Client: The target is a glycoside hydrolase family 16 protein from Arthrobacter.

Target sequence: MFLHSENGVAMGAAPSPKVDGAAQRPYNSLVYGRYSVRFKADVLPGFKLAWLLWPDSKQWPQDGEIDFPEGDLSKVIYAAVHGVENGVHDNEVLRPNVPFGDWHTATTEWRADGIEFFLDGKSLGVSRRFTPTKPMHYILQTESCSPTCPLPETQGHVLVDWVAIWAPS

Starting minibinder: GERRIIVRAGDAELEFEDDDRFTLVAVIHRDGDNIYVVNLSRLSEDRYEVLAIDNRGNEYYYIARAR

In silico complex, binder last:
Amino acid sequence: MFLHSENGVAMGAAPSPKVDGAAQRPYNSLVYGRYSVRFKADVLPGFKLAWLLWPDSKQWPQDGEIDFPEGDLSKVIYAAVHGVENGVHDNEVLRPNVPFGDWHTATTEWRADGIEFFLDGKSLGVSRRFTPTKPMHYILQTESCSPTCPLPETQGHVLVDWVAIWAPS
Amino acid sequence: GERRIIVRAGDAELEFEDDDRFTLVAVIHRDGDNIYVVNLSRLSEDRYEVLAIDNRGNEYYYIARAR
């Protein structure tokens, strides 16, 4: 994925991995599962990575959102879970002290009892407050100006070696 | 128990692990300009049906072994 500014406007990409084999439904609608990505994102101030599970219902935040890896590419990698508490959108963030720039493996285990995040095999902990229970699909998204815009000359790449998805057994 | 599954994607062999809770069903692998979208269906304790499609439209089909 190439990130750059064009005509003074920051540009991002939002590819969605779709698996559509010969007879296959999209891989991408599961309730619970393990999602892992091996990636390297250049340090690019003003660009943000947000790779997420999004509800098929499109009912946000009621049906949730699970984000990992996420963050401004000039800062640390984090995980976030969005939901509703007392009728109001809220989130829970798990933040390791690990910057972008190097190869990392980010893994999300979405289970009925909570969501566990691993960075390079090390657990960041379990989020339980907003565990979604309805079908979701995986979206690989980059953003710009969220909130700080990149300088016009800022450019670089997000490299993906692989994405792997496990369904509940 | 853990199972190790080798997924072929272009010239690379990628290794993943299943367990009693989760079964590998999809891999997307980038090898240079080539993108491989790999679907797996578990047939038995140690066999997976694999269908892969690359970004040039080539299709690949094989049975993978888990160990």

Consultant: Every structure and binding outcome discussed here is a computational prediction rather than a measurement.

Client: If F16L and L24Y are the only changes to the starting binder, is binding predicted to stay the same?

Consultant: No, it is predicted to fall sharply. Binder F16 rests against target W162, A164 and W166, whereas leucine misses A164. At binder position 24, tyrosine trades leucine's contact with target W166 for packing and a backbone hydrogen bond with A167. Binder D18 also loses its hydrogen bond to W166. Either substitution could be responsible, and the starting design remains the current lead.

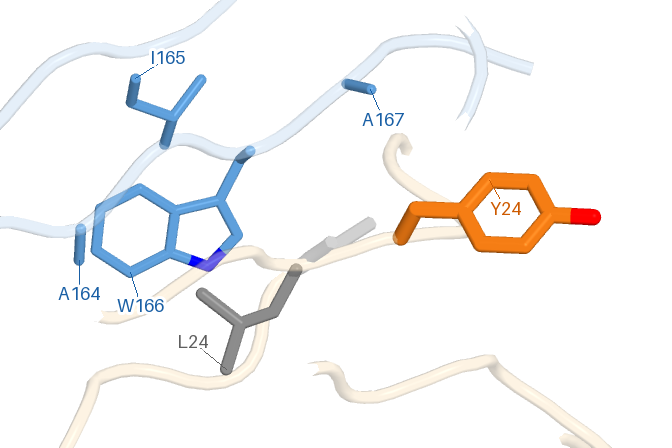
Binder L24Y near target A164, I165, W166 and A167, with the old side chain gray, the new one orange and target residues blue. In every panel, a dashed line is a polar contact in that particular model; a bond that most other predictions lack is treated as absent in the text.

Client: Is the expected effect of R21K with L24G on affinity positive, negative or null?

Consultant: Strongly negative, so neither is kept. In the current lead, binder loop residue R21 forms a salt bridge with target E109, and binder L24 touches target W166. Lysine preserves the charge, while glycine removes the side chain, making L24G the likelier culprit. The variant cannot be placed reliably on the target, so there are no new contacts to confirm that.

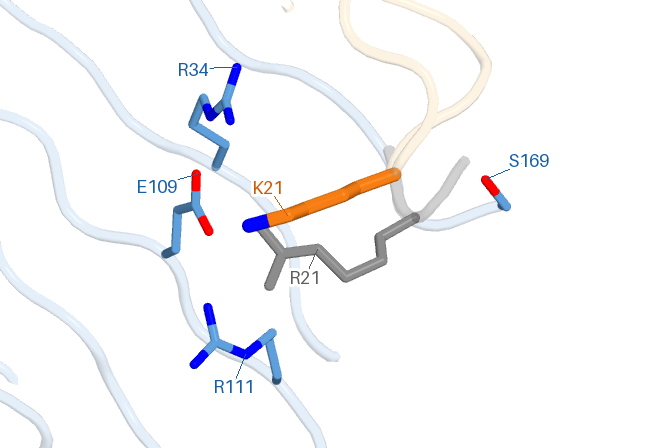
Binder R21K beside target R34, E109, R111 and S169.

Client: Verdict on E17I with I28V?

Consultant: Beneficial for predicted binding, and this variant becomes the current lead. On the binder's second strand, residue 17 keeps its backbone hydrogen bond to target W166 and adds one to target R34. On the third, residue 28 loses contact with target P17 but stays backbone-paired with target V163. Isoleucine suits strands and may steady the backbone at 17, though neither substitution can be credited alone.

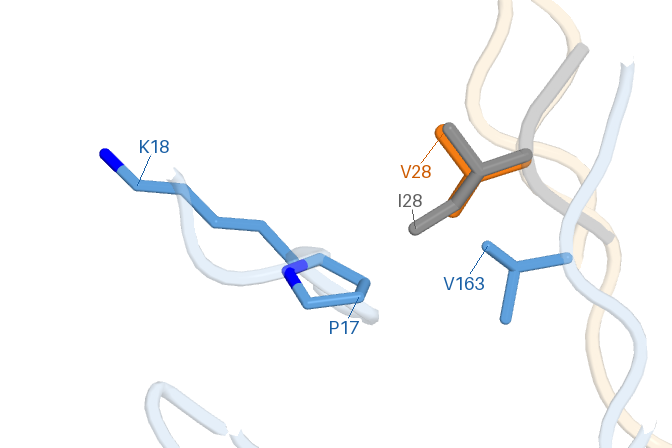
Binder I28V near target P17, K18 and V163.

Client: Is modelled binding tighter or looser after I17V with F22K?

Consultant: Much looser, so both are dropped. Binder F22 nestles among target G33, R34, E109, R111, W166 and P168. Of these, lysine packs against only R34 and W166, bringing its positive charge close to that arginine. The binder shifts, its D19 and R21 lose their salt bridges, and its residue 17 loses the bond to R34. Repulsion and poorer packing are plausible causes, but I17V may contribute.

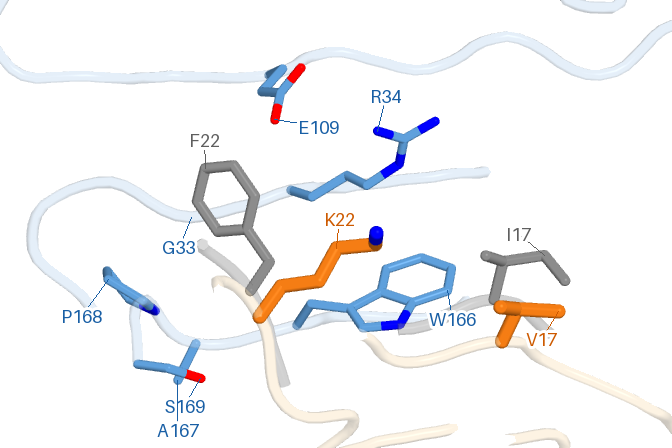
Binder F22K and I17V with target residues including R34, E109 and W166.

Client: With F22W as the only difference from the current lead, does predicted binding stay the same?

Consultant: Yes, roughly, so F22 stays. Tryptophan keeps phenylalanine's neighbours, reaches target A167 and forms a hydrogen bond with target E109. Meanwhile, binder D19 loses its salt bridge to target R34. The site seems to accept a larger ring, with gains and losses perhaps cancelling.

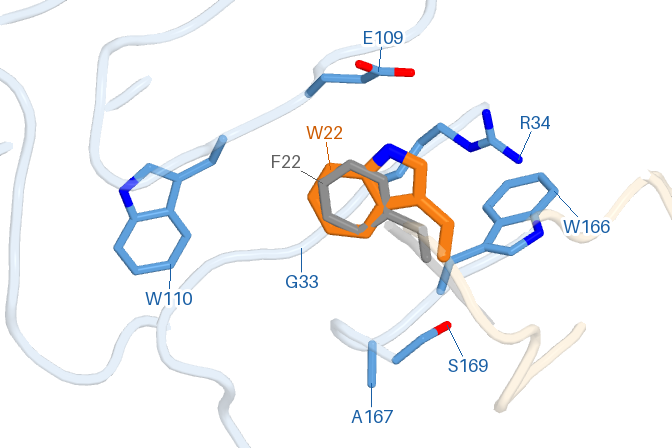
Binder F22W among target residues including R34, E109, W166 and A167.

Client: Is the computed effect of V28L on affinity positive, negative or null?

Consultant: Essentially null, and V28 stays. Both residues make the same backbone hydrogen bond with target V163. That bond needs no particular side chain, and the longer leucine finds no additional partner.

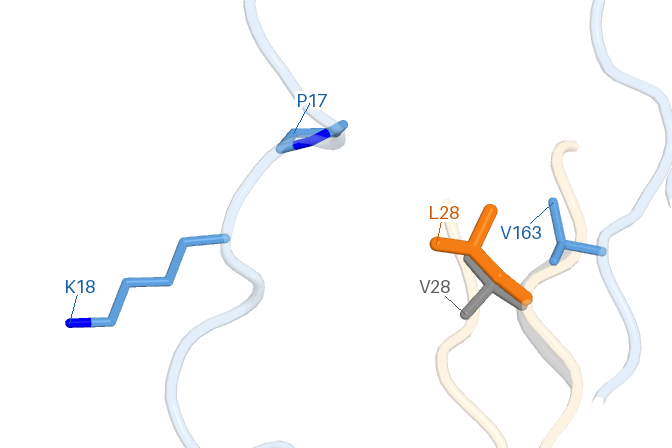
Binder V28L near target P17, K18 and V163.

Client: What is the verdict on F22S?

Consultant: Highly detrimental to predicted binding, so it is set aside. No dependable bound arrangement emerges. Small, polar serine probably cannot replace the ring that covers target W166, P168 and their neighbours. This single substitution shows how much the design depends on binder position 22.

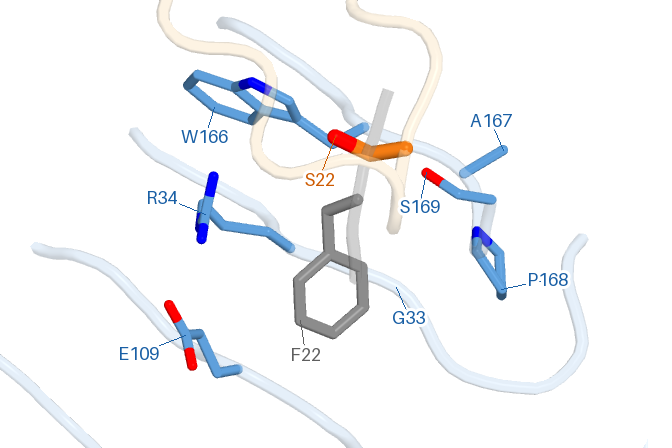
Binder F22S, overlaid on the earlier design's pose, near target R34, E109, W166 and P168.

Client: Should I expect tighter or looser binding after F22L with H29K?

Consultant: Neither, really, and the current lead stands. Leucine still meets target G33, R34, E109 and W166, but no longer R111 or P168. At binder position 29, lysine replaces histidine's hydrogen bond to target D161 with a salt bridge and packing. Binder I17 and D19 lose their links to R34. Leucine's hydrophobic bulk may suffice, or the lysine may be offsetting a loss.

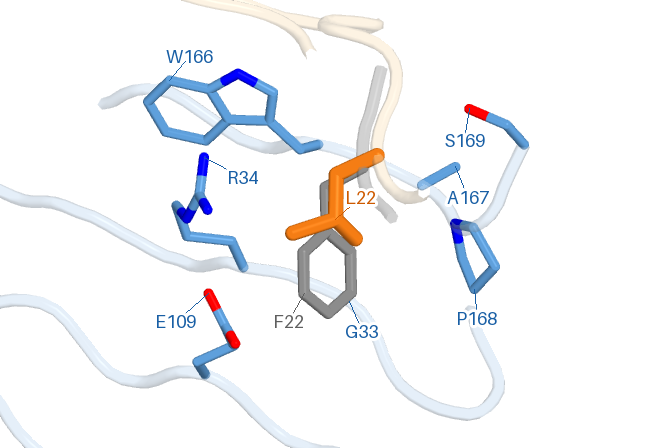
Binder F22L among target residues including G33, R34, E109 and W166.

Client: If R21F is the sole change, is binding expected to remain the same?

Consultant: Yes, about the same, so R21 is retained. Arginine has a salt bridge to target E109 but also sits near positively charged target R111. Phenylalanine gives up both the attraction and the repulsion, lies against R111, and preserves the backbone bond to target S169. That looks like an even trade.

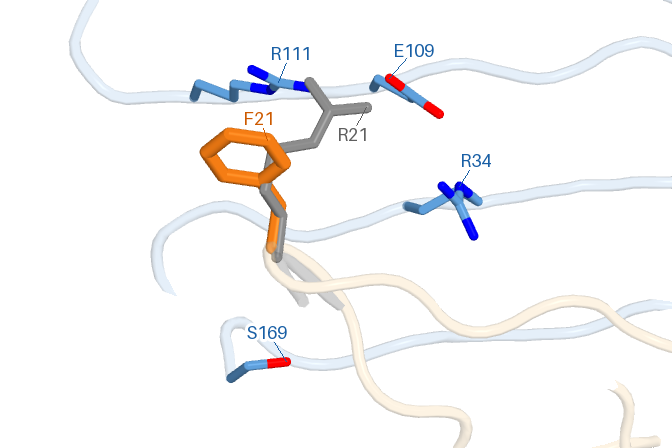
Binder R21F beside target R34, E109, R111 and S169.

Client: Does F16N have a positive, negative or null effect on predicted affinity?

Consultant: A large negative one, so F16 stays. Phenylalanine spans target W162, A164 and W166, while asparagine only grazes W166. Binder H29 also loses its hydrogen bond to target D161. A short polar amide is probably poor cover for this hydrophobic strand face.

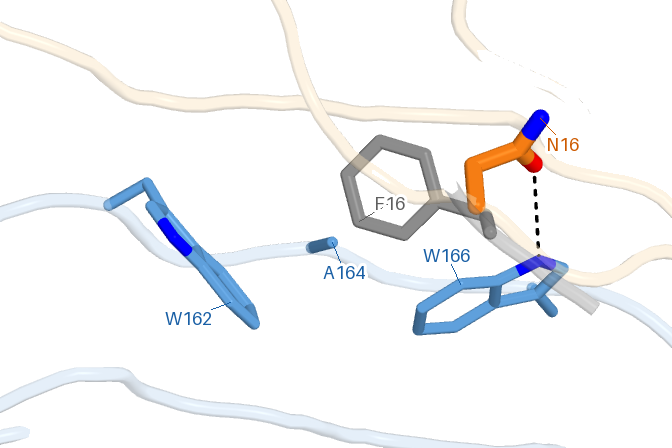
Binder F16N facing target W162, A164 and W166.

Client: Your verdict on V37I?

Consultant: Neutral for modelled binding, and it is not adopted. V37, on the binder's fourth strand, has no consistent contact with the target. Isoleucine just brushes target A23, apparently too lightly to matter.

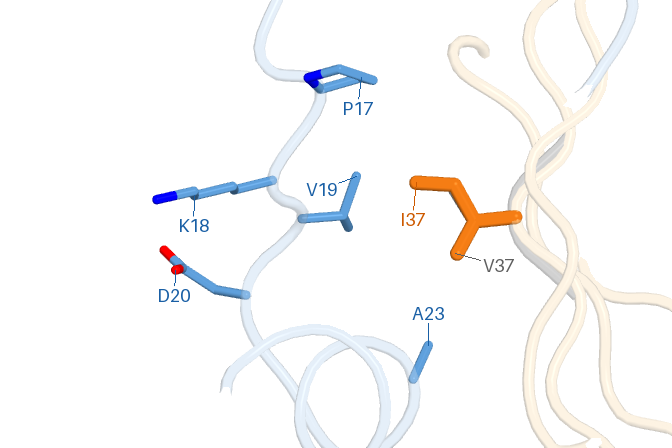
Binder V37I near target P17, K18, V19, D20 and A23.

Client: Tighter or looser predicted binding after V25I with I53F?

Consultant: Neither, really, so the current lead holds. At binder position 25, isoleucine keeps valine's contacts with target I165, W166 and A167, including the backbone bond to I165, and also reaches target L30. Position 53, on the binder's fifth strand, makes no lasting target contact with either side chain. The extra packing brings no evident gain in this pair.

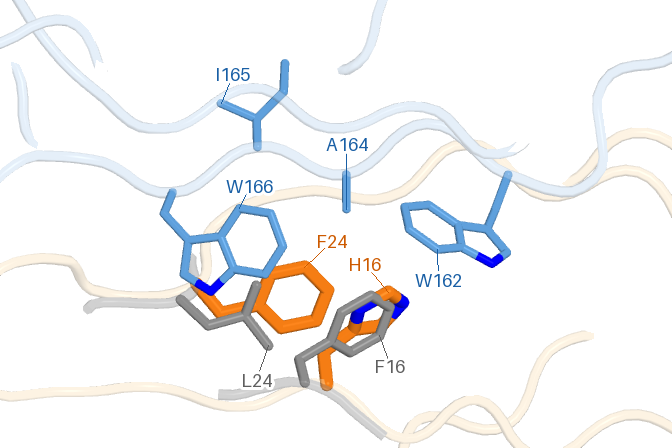
Binder V25I among target P26, L30, I165, W166 and A167.

Client: If only F16H and L24F differ from the current lead, does computed binding hold steady?

Consultant: No, it is predicted to drop steeply, and both are discarded. Histidine keeps F16's contacts with target W162 and W166 but loses A164, which the new ring at binder position 24 touches along with W166. Binder L14 loses contact with W162, and binder I17 and D18 lose hydrogen bonds to target R34 and W166, respectively. A more polar ring beside a bulkier neighbour may unsettle the second strand, but their effects cannot be separated.

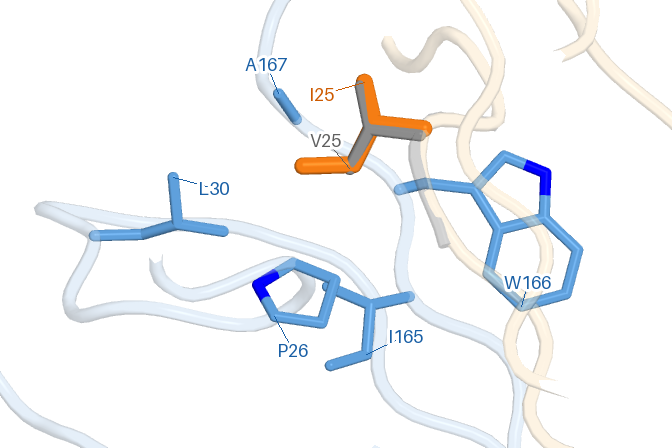
Binder F16H and L24F facing target W162, A164, I165 and W166.

Client: Is the modelled effect of L24Y alone on affinity positive, negative or null?

Consultant: Strongly negative, so L24 stays. Leucine sits against target W166, whereas the tyrosine variant has no trustworthy placement. Its larger, hydroxyl-bearing ring may fit poorly there. L24Y is thus damaging without F16L, which leaves the cost of F16L itself unknown.

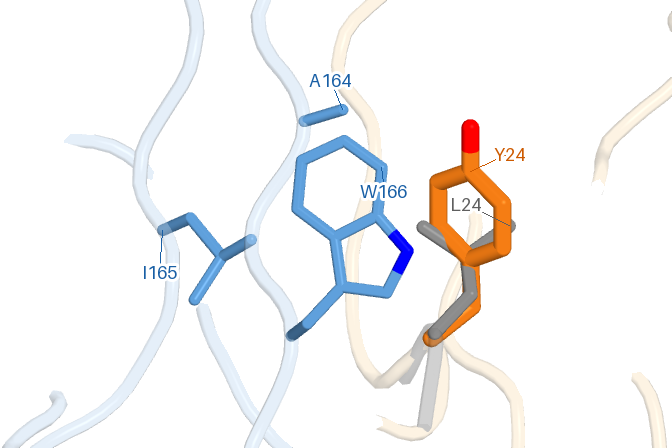
Binder L24Y near target A164, I165 and W166.

Client: And the verdict on L24G alone?

Consultant: Very detrimental to predicted binding, leaving the current lead in place. Again the bound arrangement is uncertain. Glycine has no side chain to lay against target W166, and its flexibility may weaken the strand. This could account for the earlier result with R21K. Together with tyrosine, it suggests that binder position 24 needs an intermediate size.

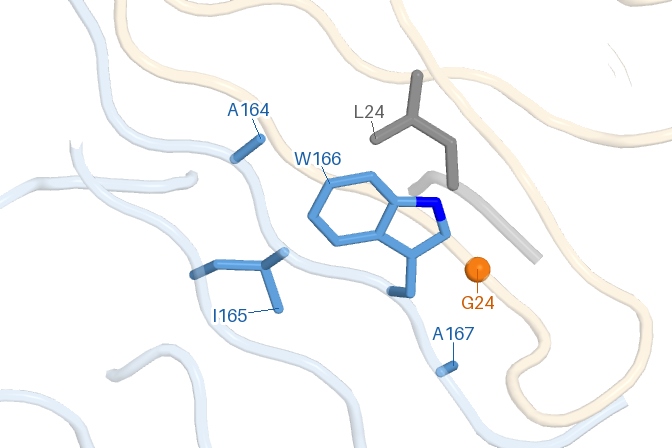
Binder L24G, overlaid on the earlier design's pose, near target A164, I165, W166 and A167.

Client: Is binding predicted to be tighter or looser after R30V?

Consultant: Tighter, and this variant becomes the current lead. Valine keeps arginine's backbone hydrogen bond with target D161 and adds contact with target V160. A compact, strand-favoring hydrophobic side chain probably secures this end of the binder's third strand better than a long, charged one.

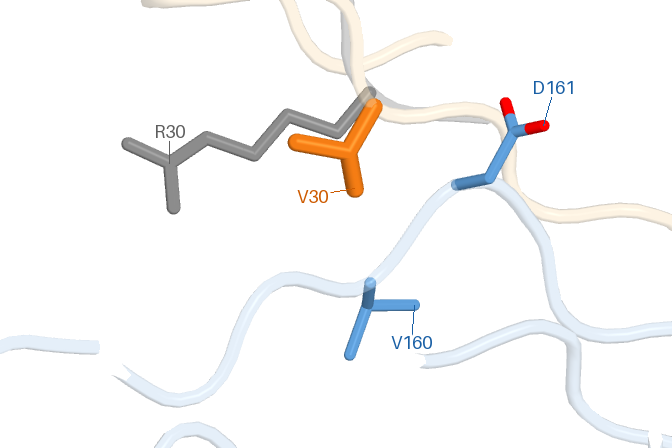
Binder R30V beside target V160 and D161.

Client: Which design is best overall?

Consultant: The one carrying E17I, I28V and R30V. It is predicted to bind better than the start, and its interface is modelled with confidence.

Its sequence: GERRIIVRAGDAELEFIDDDRFTLVAVVHVDGDNIYVVNLSRLSEDRYEVLAIDNRGNEYYYIARAR

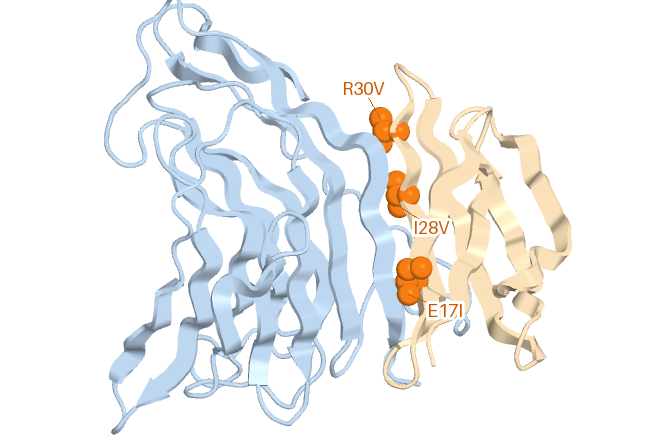
The whole final complex, with the target pale blue, the binder pale orange and side chains that differ from the start as orange spheres.

Client: What does this target want from a binder?

Consultant: The predictions favor a binder strand that pairs its backbone with the target's, from D161 to S169, while hydrophobic side chains cover target W162, A164 and W166. Binder positions 16, 22 and 24 carry the interface. The favored residues are phenylalanine at 16, leucine at 24 and a large hydrophobic one at 22, where phenylalanine and tryptophan both serve, as does leucine alongside H29K. Valine is favored at 30, and so is the pair I17 and V28.

The substitutions at binder positions 25, 29, 37 and 53, some seen only in pairs, make little predicted difference, as do R21F and V28L. The predictions argue against small polar residues at 16 or 22, glycine or tyrosine at 24, and probably a positive charge at 22 next to target R34.